Interviewer: The target is an NLP/P60 protein from Streptosporangiaceae, possibly just one domain of it.

Its sequence is: MPRQREPGPSEGRKSGSPARPLGIQRRLTPGRTAAAAALRQLGTPYVWGGGSGRGPTRGGFDCSGLALHAWSKAGVRLTHYTGSQFRQGRRVPFSQLRAGDLVFFGGGSGDPTHVGVYLEDGTMVHAPKTGDVVRTVDFAGSSYYRARYRGAVRPSTR

The starting design, a 65-residue minibinder, is: MKFKVTDEMFKELVKIVDDTGYDYSKAAAAFGKYAKKTYGLDEEEAKAAFHKLYSRYLKWKEANQ

In silico complex, binder last:
């Protein structure tokens, strides 16, 4: 059971001028915090087994490592394994997906083999496979992902 | 065709997880090296094997605690 938790890099934020009231409540929800953290990793290589709360390990992330990293920035500790993440929160129907929800794919009747961090409009950010990088994909518009969809989880400590 | 996992591979996974201090990233890397050296598995095959074995390991560990 992975339990190591490291402080991560601060989210780079363009807060603009000091006089502007911050709409920081858009960024204070746990899910929005997680989605932003995942988006900061766009372009980071996929590495099998890669990822930690602090950031990439061995030069990158795998799918569950990216999810774990993202949610660590919201103060939620996920296990570095898709099957565990599939059970680390509440089930969320597709019609109620929100930024940060984990969306799962593959594995037949067993543990899912893939996970992404939901953004909006049927789009997720994920670490897809060896030779690729963290990127977004319209999974709801993809026959490949639709055929493999296993549902979604909204992480919680409970 | 997909490689099939065995009880011998499971026993070795348990040892690897223990030897790497229960660090998933290190366990995955160590298993990948073992699978390639011992069985000639490529990364996709090793990943699939690890996924199945690690799922079994977690269930086994939870059941024995």
């Amino acid at each position: 059971m992975p339990r190591q938790r490291e402080p991560g890099p601060s989210e780079g934020r363009k807060s603009g001028s000091p006089a502007r009231p911050l709409g920081i409540q858009r960024r204070l929800t746990p899910g929005r915090t997680a989605a932003a953290a995942a988006l900061r990793q766009l372009g980071t290589p996929y590495v099998w087994g890669g990822g930690s709360g602090r950031g990439p390990t061995r030069g990158g992330f795998d799918c569950s490592g990216l999810a774990l990293h993202a949610w660590s920035k919201a103060g939620v500790r996920l296990t570095h394994y898709t099957g565990s993440q599939f059970r680390q929160g509440r089930r969320v129907p597709f019609s109620q997906l929100r930024a940060g929800d984990l969306v799962f794919f593959g594995g037949g009747s067993g543990d899912p083999t893939h996970v992404g961090v939901y953004l909006e409009d049927g789009t997720m950010v994920h670490a897809p496979k060896t030779g690729d990088v963290v990127r977004t994909v319209d999974f709801a518009g993809s026959s490949y992902y639709r055929a493999r969809y296993r549902g979604a989880v909204r992480p919680s400590t409970r | 065709m997909k490689f099939k996992v065995t009880d011998e591979m499971f026993k070795e996974l348990v040892k690897i997880v223990d030897d790497t201090g229960y660090d998933y990233s290190k366990a995955a890397a160590a298993f990948g090296k073992y699978a390639k050296k011992t069985y000639g598995l490529d990364e996709e095959e090793a990943k699939a094997a690890f996924h199945k074995l690690y799922s079994r390991y977690l269930k086994w560990k939870e059941a024995n605690q």

What is the site like?

Designer: It is mostly loops, presenting the target's aromatic Tyr46, Trp48 and Tyr81 alongside its polar Arg58, Asp111 and Thr130. The binder meets it with its second and third helices. Every structure and outcome here is a computer prediction, with no laboratory measurement behind it. Each variant is compared with the working design, meaning the best one so far.

Interviewer: Is the binder worse after changing lysine 47 to asparagine?

Designer: Yes, it is predicted to bind far worse. Lys47, in helix 3, hydrogen-bonds to the target's Tyr46 and lies against Trp48. The variant has no reliable placement on the target; asparagine may be too short to reach those partners.

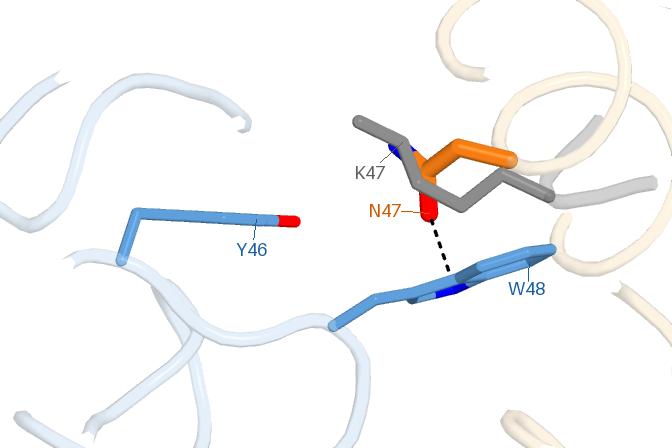
Lysine 47 to asparagine, with the old side chain gray, the new one orange, and target Tyr46 and Trp48 blue. In every panel, a dashed line is a polar contact in that particular model; the discussion ignores those that don't recur across predictions.

Interviewer: Does tyrosine 54 to leucine raise binding?

Designer: No, it lowers predicted binding sharply. Tyr54, in helix 3, rests against the target's Tyr81. With leucine the binding mode is uncertain, perhaps because a branched chain cannot replace a broad aromatic ring.

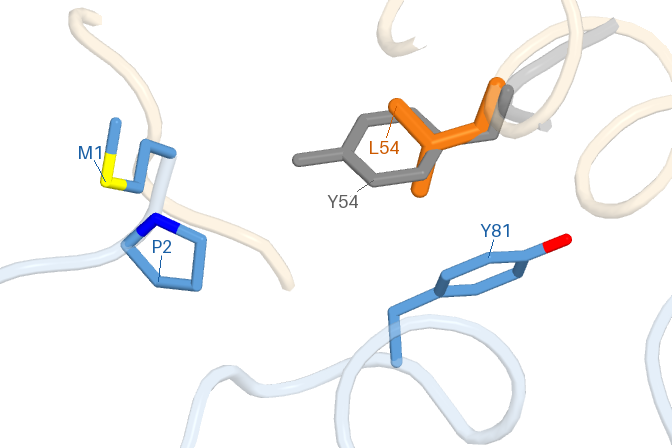
Tyrosine 54 to leucine, overlaid on the earlier pose, with target Met1, Pro2 and Tyr81.

Interviewer: Is the glutamate 43 to threonine variant tighter or looser?

Designer: Much looser, in the prediction. Glu43, in helix 3, touches the target's Trp48 and hydrogen-bonds to Thr130. Threonine might not span that gap, though no dependable complex emerges to check.

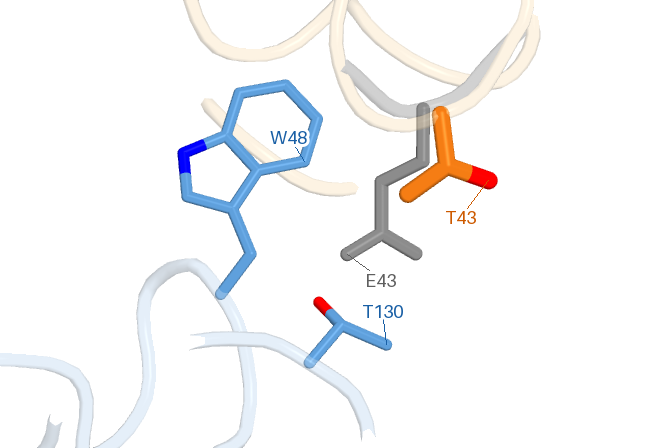
Glutamate 43 to threonine, overlaid on the earlier pose, with target Trp48 and Thr130.

Interviewer: Any binding penalty from serine 25 to arginine?

Designer: Yes, a large predicted penalty. Ser25, in helix 2, hydrogen-bonds to the target's Thr57, Arg58 and Gly49 backbone. The variant's position is unresolved; arginine plausibly crowds this loop and repels Arg58.

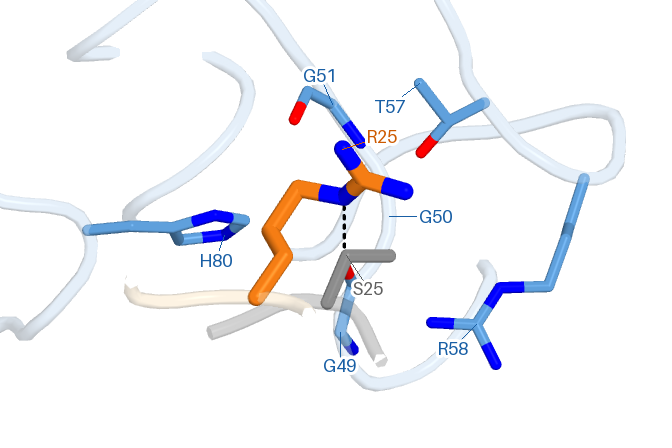
Serine 25 to arginine, with target Gly49, Thr57 and Arg58.

Interviewer: Suppose we change tyrosine 24 to phenylalanine. What happens?

Designer: Binding is expected to weaken greatly. Tyr24, in helix 2, nestles against the target's Gly49, His80 and Tyr81. Removing just the hydroxyl leaves no trustworthy pose, which those packing contacts alone don't explain.

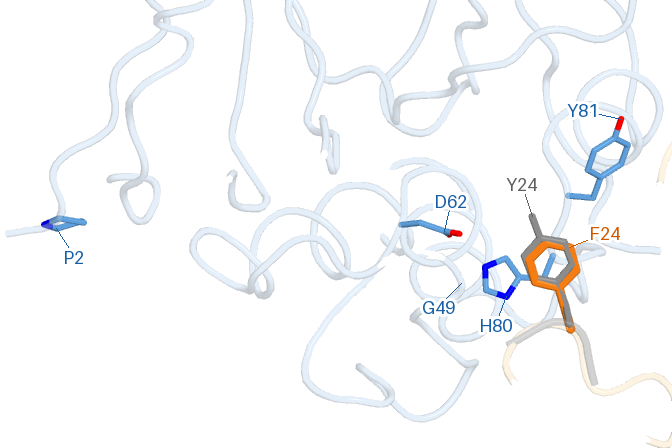
Tyrosine 24 to phenylalanine, with target Gly49, Asp62, His80 and Tyr81.

Interviewer: How does serine 25 to histidine, together with alanine 28 to methionine, compare with the working design?

Designer: It is predicted to underperform badly. Ala28, in helix 2, sits against the target's Trp48, while Ser25 bonds to nearby loop residues. Enlarging both may prevent a close approach, but the docking is unclear and neither mutation can be singled out.

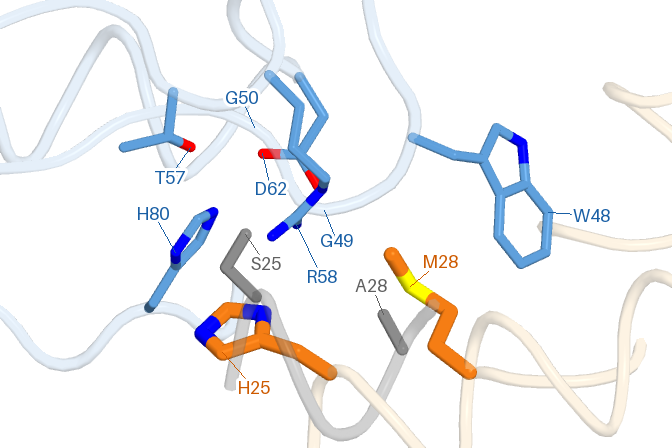
Serine 25 to histidine and alanine 28 to methionine, with target Trp48, Gly49 and Arg58.

Interviewer: Is binding worse after alanine 29 to tyrosine plus glutamate 43 to serine?

Designer: Yes, modelled binding is worse. In helix 2, Tyr29 leans on the target's Arg58 as alanine does. Ser43 only grazes Trp48 and Thr130, losing the hydrogen bond, and the binder's Ser25 loses its bond to Thr57. Those losses could explain the decline, though the mutations aren't tested separately.

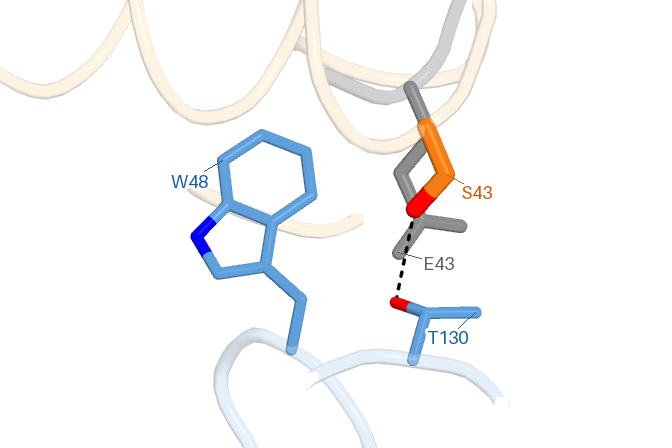
Glutamate 43 to serine, with target Trp48 and Thr130.

Interviewer: Tell me whether serine 25 to aspartate raises binding.

Designer: It doesn't; computed binding falls steeply, with no clear bound arrangement. A negative charge might seem suited to the target's Arg58, but serine's hydroxyl can also donate a hydrogen bond, which aspartate normally cannot. That ability, or small size, may matter beside Gly49.

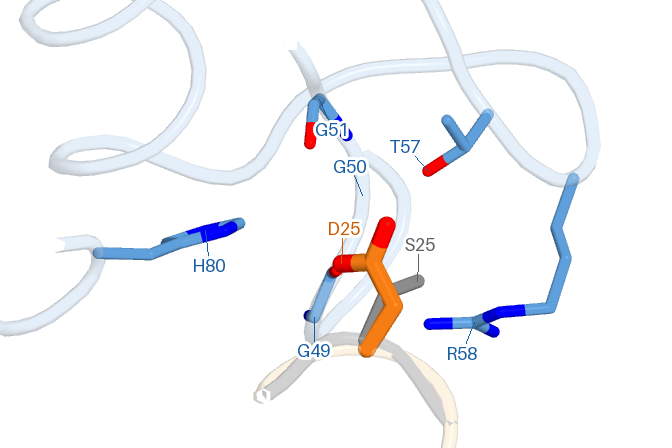
Serine 25 to aspartate, overlaid on the earlier pose, with target Gly49, Thr57 and Arg58.

Interviewer: Tighter or looser with histidine 51 to asparagine?

Designer: Far looser, as modelled. His51, in helix 3, fits against the target's Tyr81, Asp111 and Thr113 and hydrogen-bonds to the backbone of Asp111 and Pro112. The variant cannot be placed reliably, suggesting that polarity without the ring is insufficient.

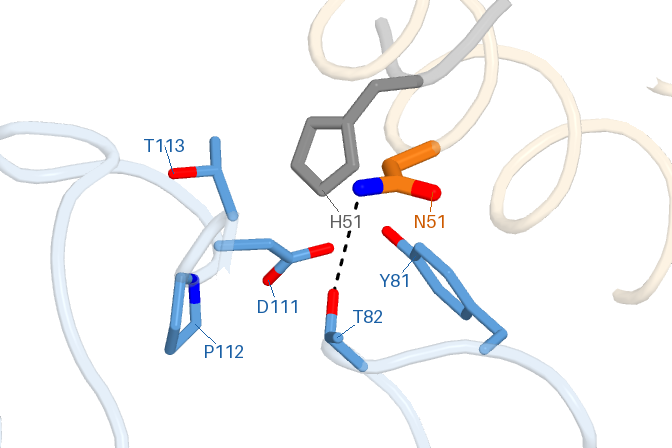
Histidine 51 to asparagine, with target Tyr81, Asp111, Pro112 and Thr113.

Interviewer: Any penalty from alanine 29 to serine with alanine 46 to glycine?

Designer: Yes, a penalty is predicted. Ala29 contacts the target's Arg58, and Ala46, in helix 3, contacts Trp48; their replacements scarcely reach either. Glycine may also loosen the helix, but each mutation's share is unknown.

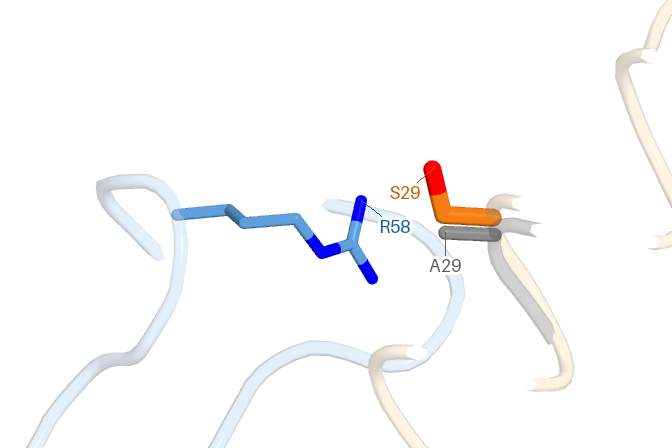
Alanine 29 to serine, with target Arg58.

Interviewer: What would happen with glycine 32 to lysine?

Designer: Predicted binding would weaken severely. Gly32, in helix 2, just brushes the target's Trp48. No convincing complex forms with lysine, possibly because there is no room for a long side chain.

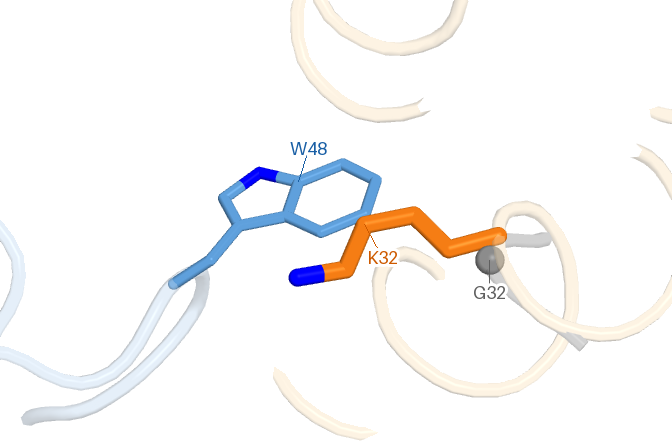
Glycine 32 to lysine, overlaid on the earlier pose, with target Trp48.

Interviewer: How do you rate glutamate 43 to histidine?

Designer: It is expected to underperform the working design. His43 keeps the packing against the target's Trp48 and Thr130, and the bond to Thr130. However, the binder's Lys47 loses its bond to Tyr46, so the cost may come through a neighbour.

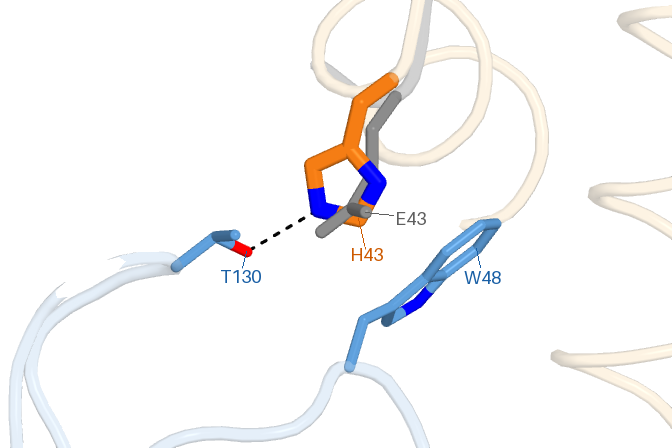
Glutamate 43 to histidine, with target Trp48 and Thr130.

Interviewer: Is the binder worse after lysine 47 to glutamine?

Designer: No, it is predicted to bind better, and this variant replaces the start as the working design. Gln47 keeps lysine's contacts with the target's Tyr46 and Trp48 and adds a hydrogen bond to Thr130. Its amide can both donate and accept, and one more methylene than asparagine probably supplies the reach.

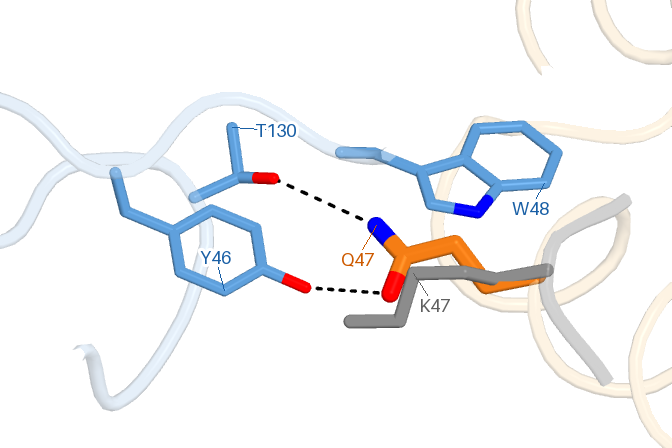
Lysine 47 to glutamine, with target Tyr46, Trp48 and Thr130.

Interviewer: Does tyrosine 24 to threonine raise binding?

Designer: No, modelled binding drops a long way, and the pose becomes doubtful. Threonine presumably cannot cover the target's Gly49, His80 and Tyr81. Since phenylalanine also fares poorly, both the ring and the hydroxyl at its tip seem to matter.

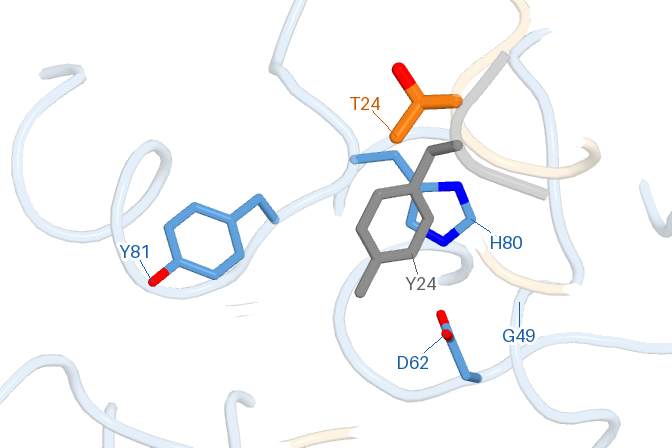
Tyrosine 24 to threonine, with target Gly49, Asp62, His80 and Tyr81.

Interviewer: Is the phenylalanine 50 to tyrosine variant tighter or looser?

Designer: Looser, by prediction. Either ring, in helix 3, lies against the target's Trp48, but with tyrosine the binder's Glu43 no longer does. The added hydroxyl gains no hydrogen bond to the target and may disturb the fit.

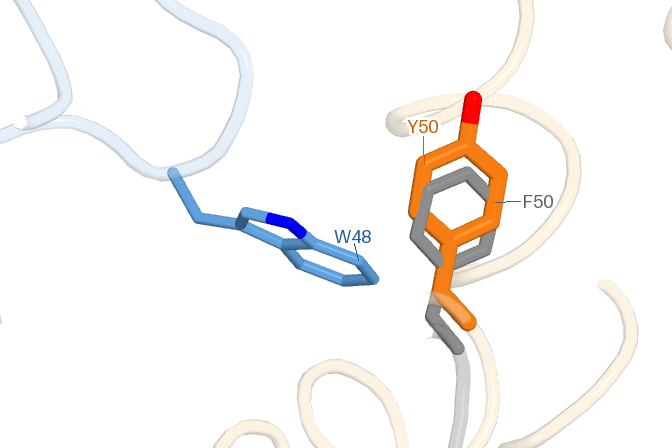
Phenylalanine 50 to tyrosine, with target Trp48.

Interviewer: Is there a cost to histidine 51 to valine?

Designer: Yes, a heavy computed cost. Val51 hardly meets the target's Tyr81 and Thr113, and the backbone bonds to Asp111 and Pro112 vanish. Taken with asparagine, this suggests the position needs histidine's shape and polar nitrogens together.

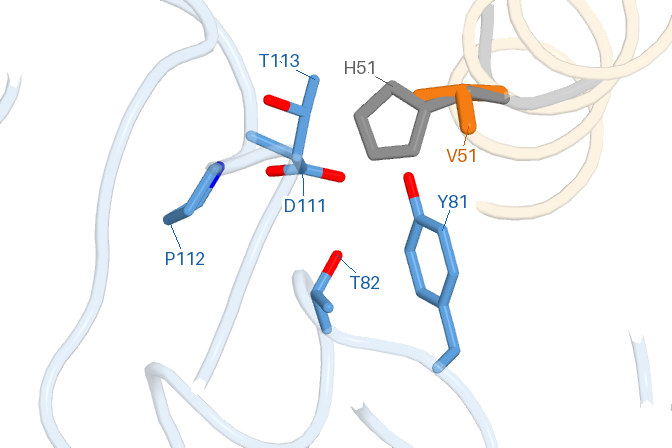
Histidine 51 to valine, with target Tyr81, Asp111, Pro112 and Thr113.

Interviewer: Suppose we introduce alanine 27 to methionine.

Designer: Binding is predicted to improve, and Met27 joins Gln47 in the working design. Neither residue at this helix 2 position makes a lasting contact with the target, so the contacts don't explain the gain. Better packing within the binder is one possibility.

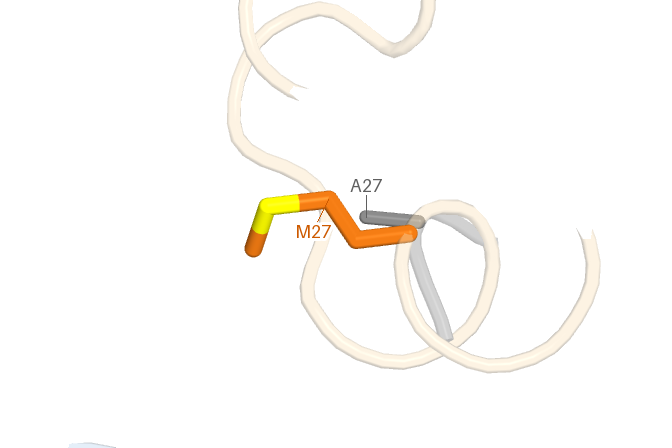
Alanine 27 to methionine, with no target residue close enough to draw.

Interviewer: Evaluate glutamine 47 to valine combined with phenylalanine 50 to tyrosine.

Designer: The prediction puts it far below the working design. Val47 still touches the target's Trp48 but cannot bond to Tyr46 or Thr130, while Tyr50 touches Tyr81 as well as Trp48. The binder's His51 gains a bond from its backbone to Tyr81, and its Ser55 now presses on Asp111, but His51 loses its hold on Asp111 and Pro112. Tyr50 is already unfavorable alone, so both mutations may contribute.

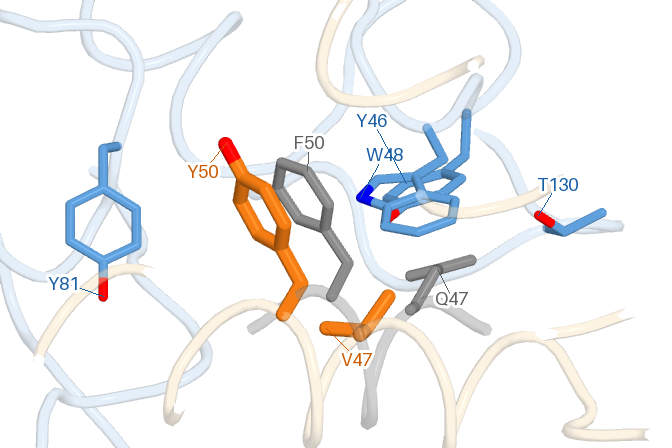
Glutamine 47 to valine and phenylalanine 50 to tyrosine, with target Tyr46, Trp48, Tyr81 and Thr130.

Interviewer: Is binding worse after lysine 11 to glutamate plus tyrosine 22 to glycine?

Designer: No, predicted binding is better, and both are kept. Position 11 is in helix 1 and position 22 in a loop, and neither engages the target consistently, before or after. The contacts offer no explanation, and neither mutation can take the credit alone.

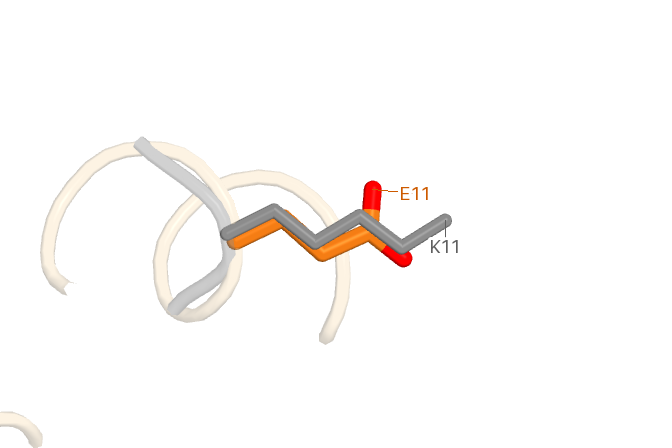
Lysine 11 to glutamate, with no target residue close enough to draw.

Interviewer: Which design is best overall?

Designer: The one carrying Glu11, Gly22, Met27 and Gln47. It is predicted to bind far better than the start, with a confidently modelled interface.

Its sequence is: MKFKVTDEMFEELVKIVDDTGGDYSKMAAAFGKYAKKTYGLDEEEAQAAFHKLYSRYLKWKEANQ

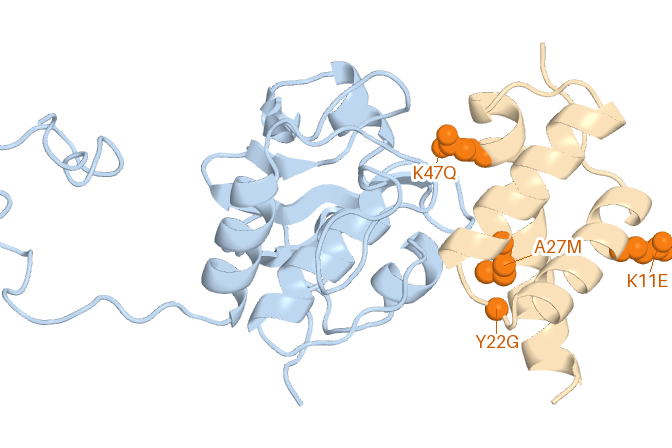
The final complex, target pale blue and binder pale orange, with side chains that differ from the start as orange spheres.

Interviewer: What does this target want from a binder?

Designer: The predictions favor close packing around the target's Trp48, supplied by the binder's Ala28, Glu43, Ala46, Gln47 and Phe50, and around its Tyr81, supplied by Tyr24, His51, Tyr54 and Leu58. Among the residues tried, they prefer tyrosine at 24 and 54 and phenylalanine at 50.

They also favor polar side chains of suitable length: a small serine at 25 for the target's Gly49 and Arg58, glutamate at 43 for Thr130, glutamine at 47 to bridge Tyr46 and Thr130, and histidine at 51 for the backbone of Asp111 and Pro112. The binder's Ser55 also bonds to Asp111.

They argue against bulk or charge at 25, lysine at 32, shorter side chains at 43 and 47, an added hydroxyl at 50, and removing the rings at 24, 51 or 54. Positions away from the interface deserve attention too, since mutations there can improve predicted binding.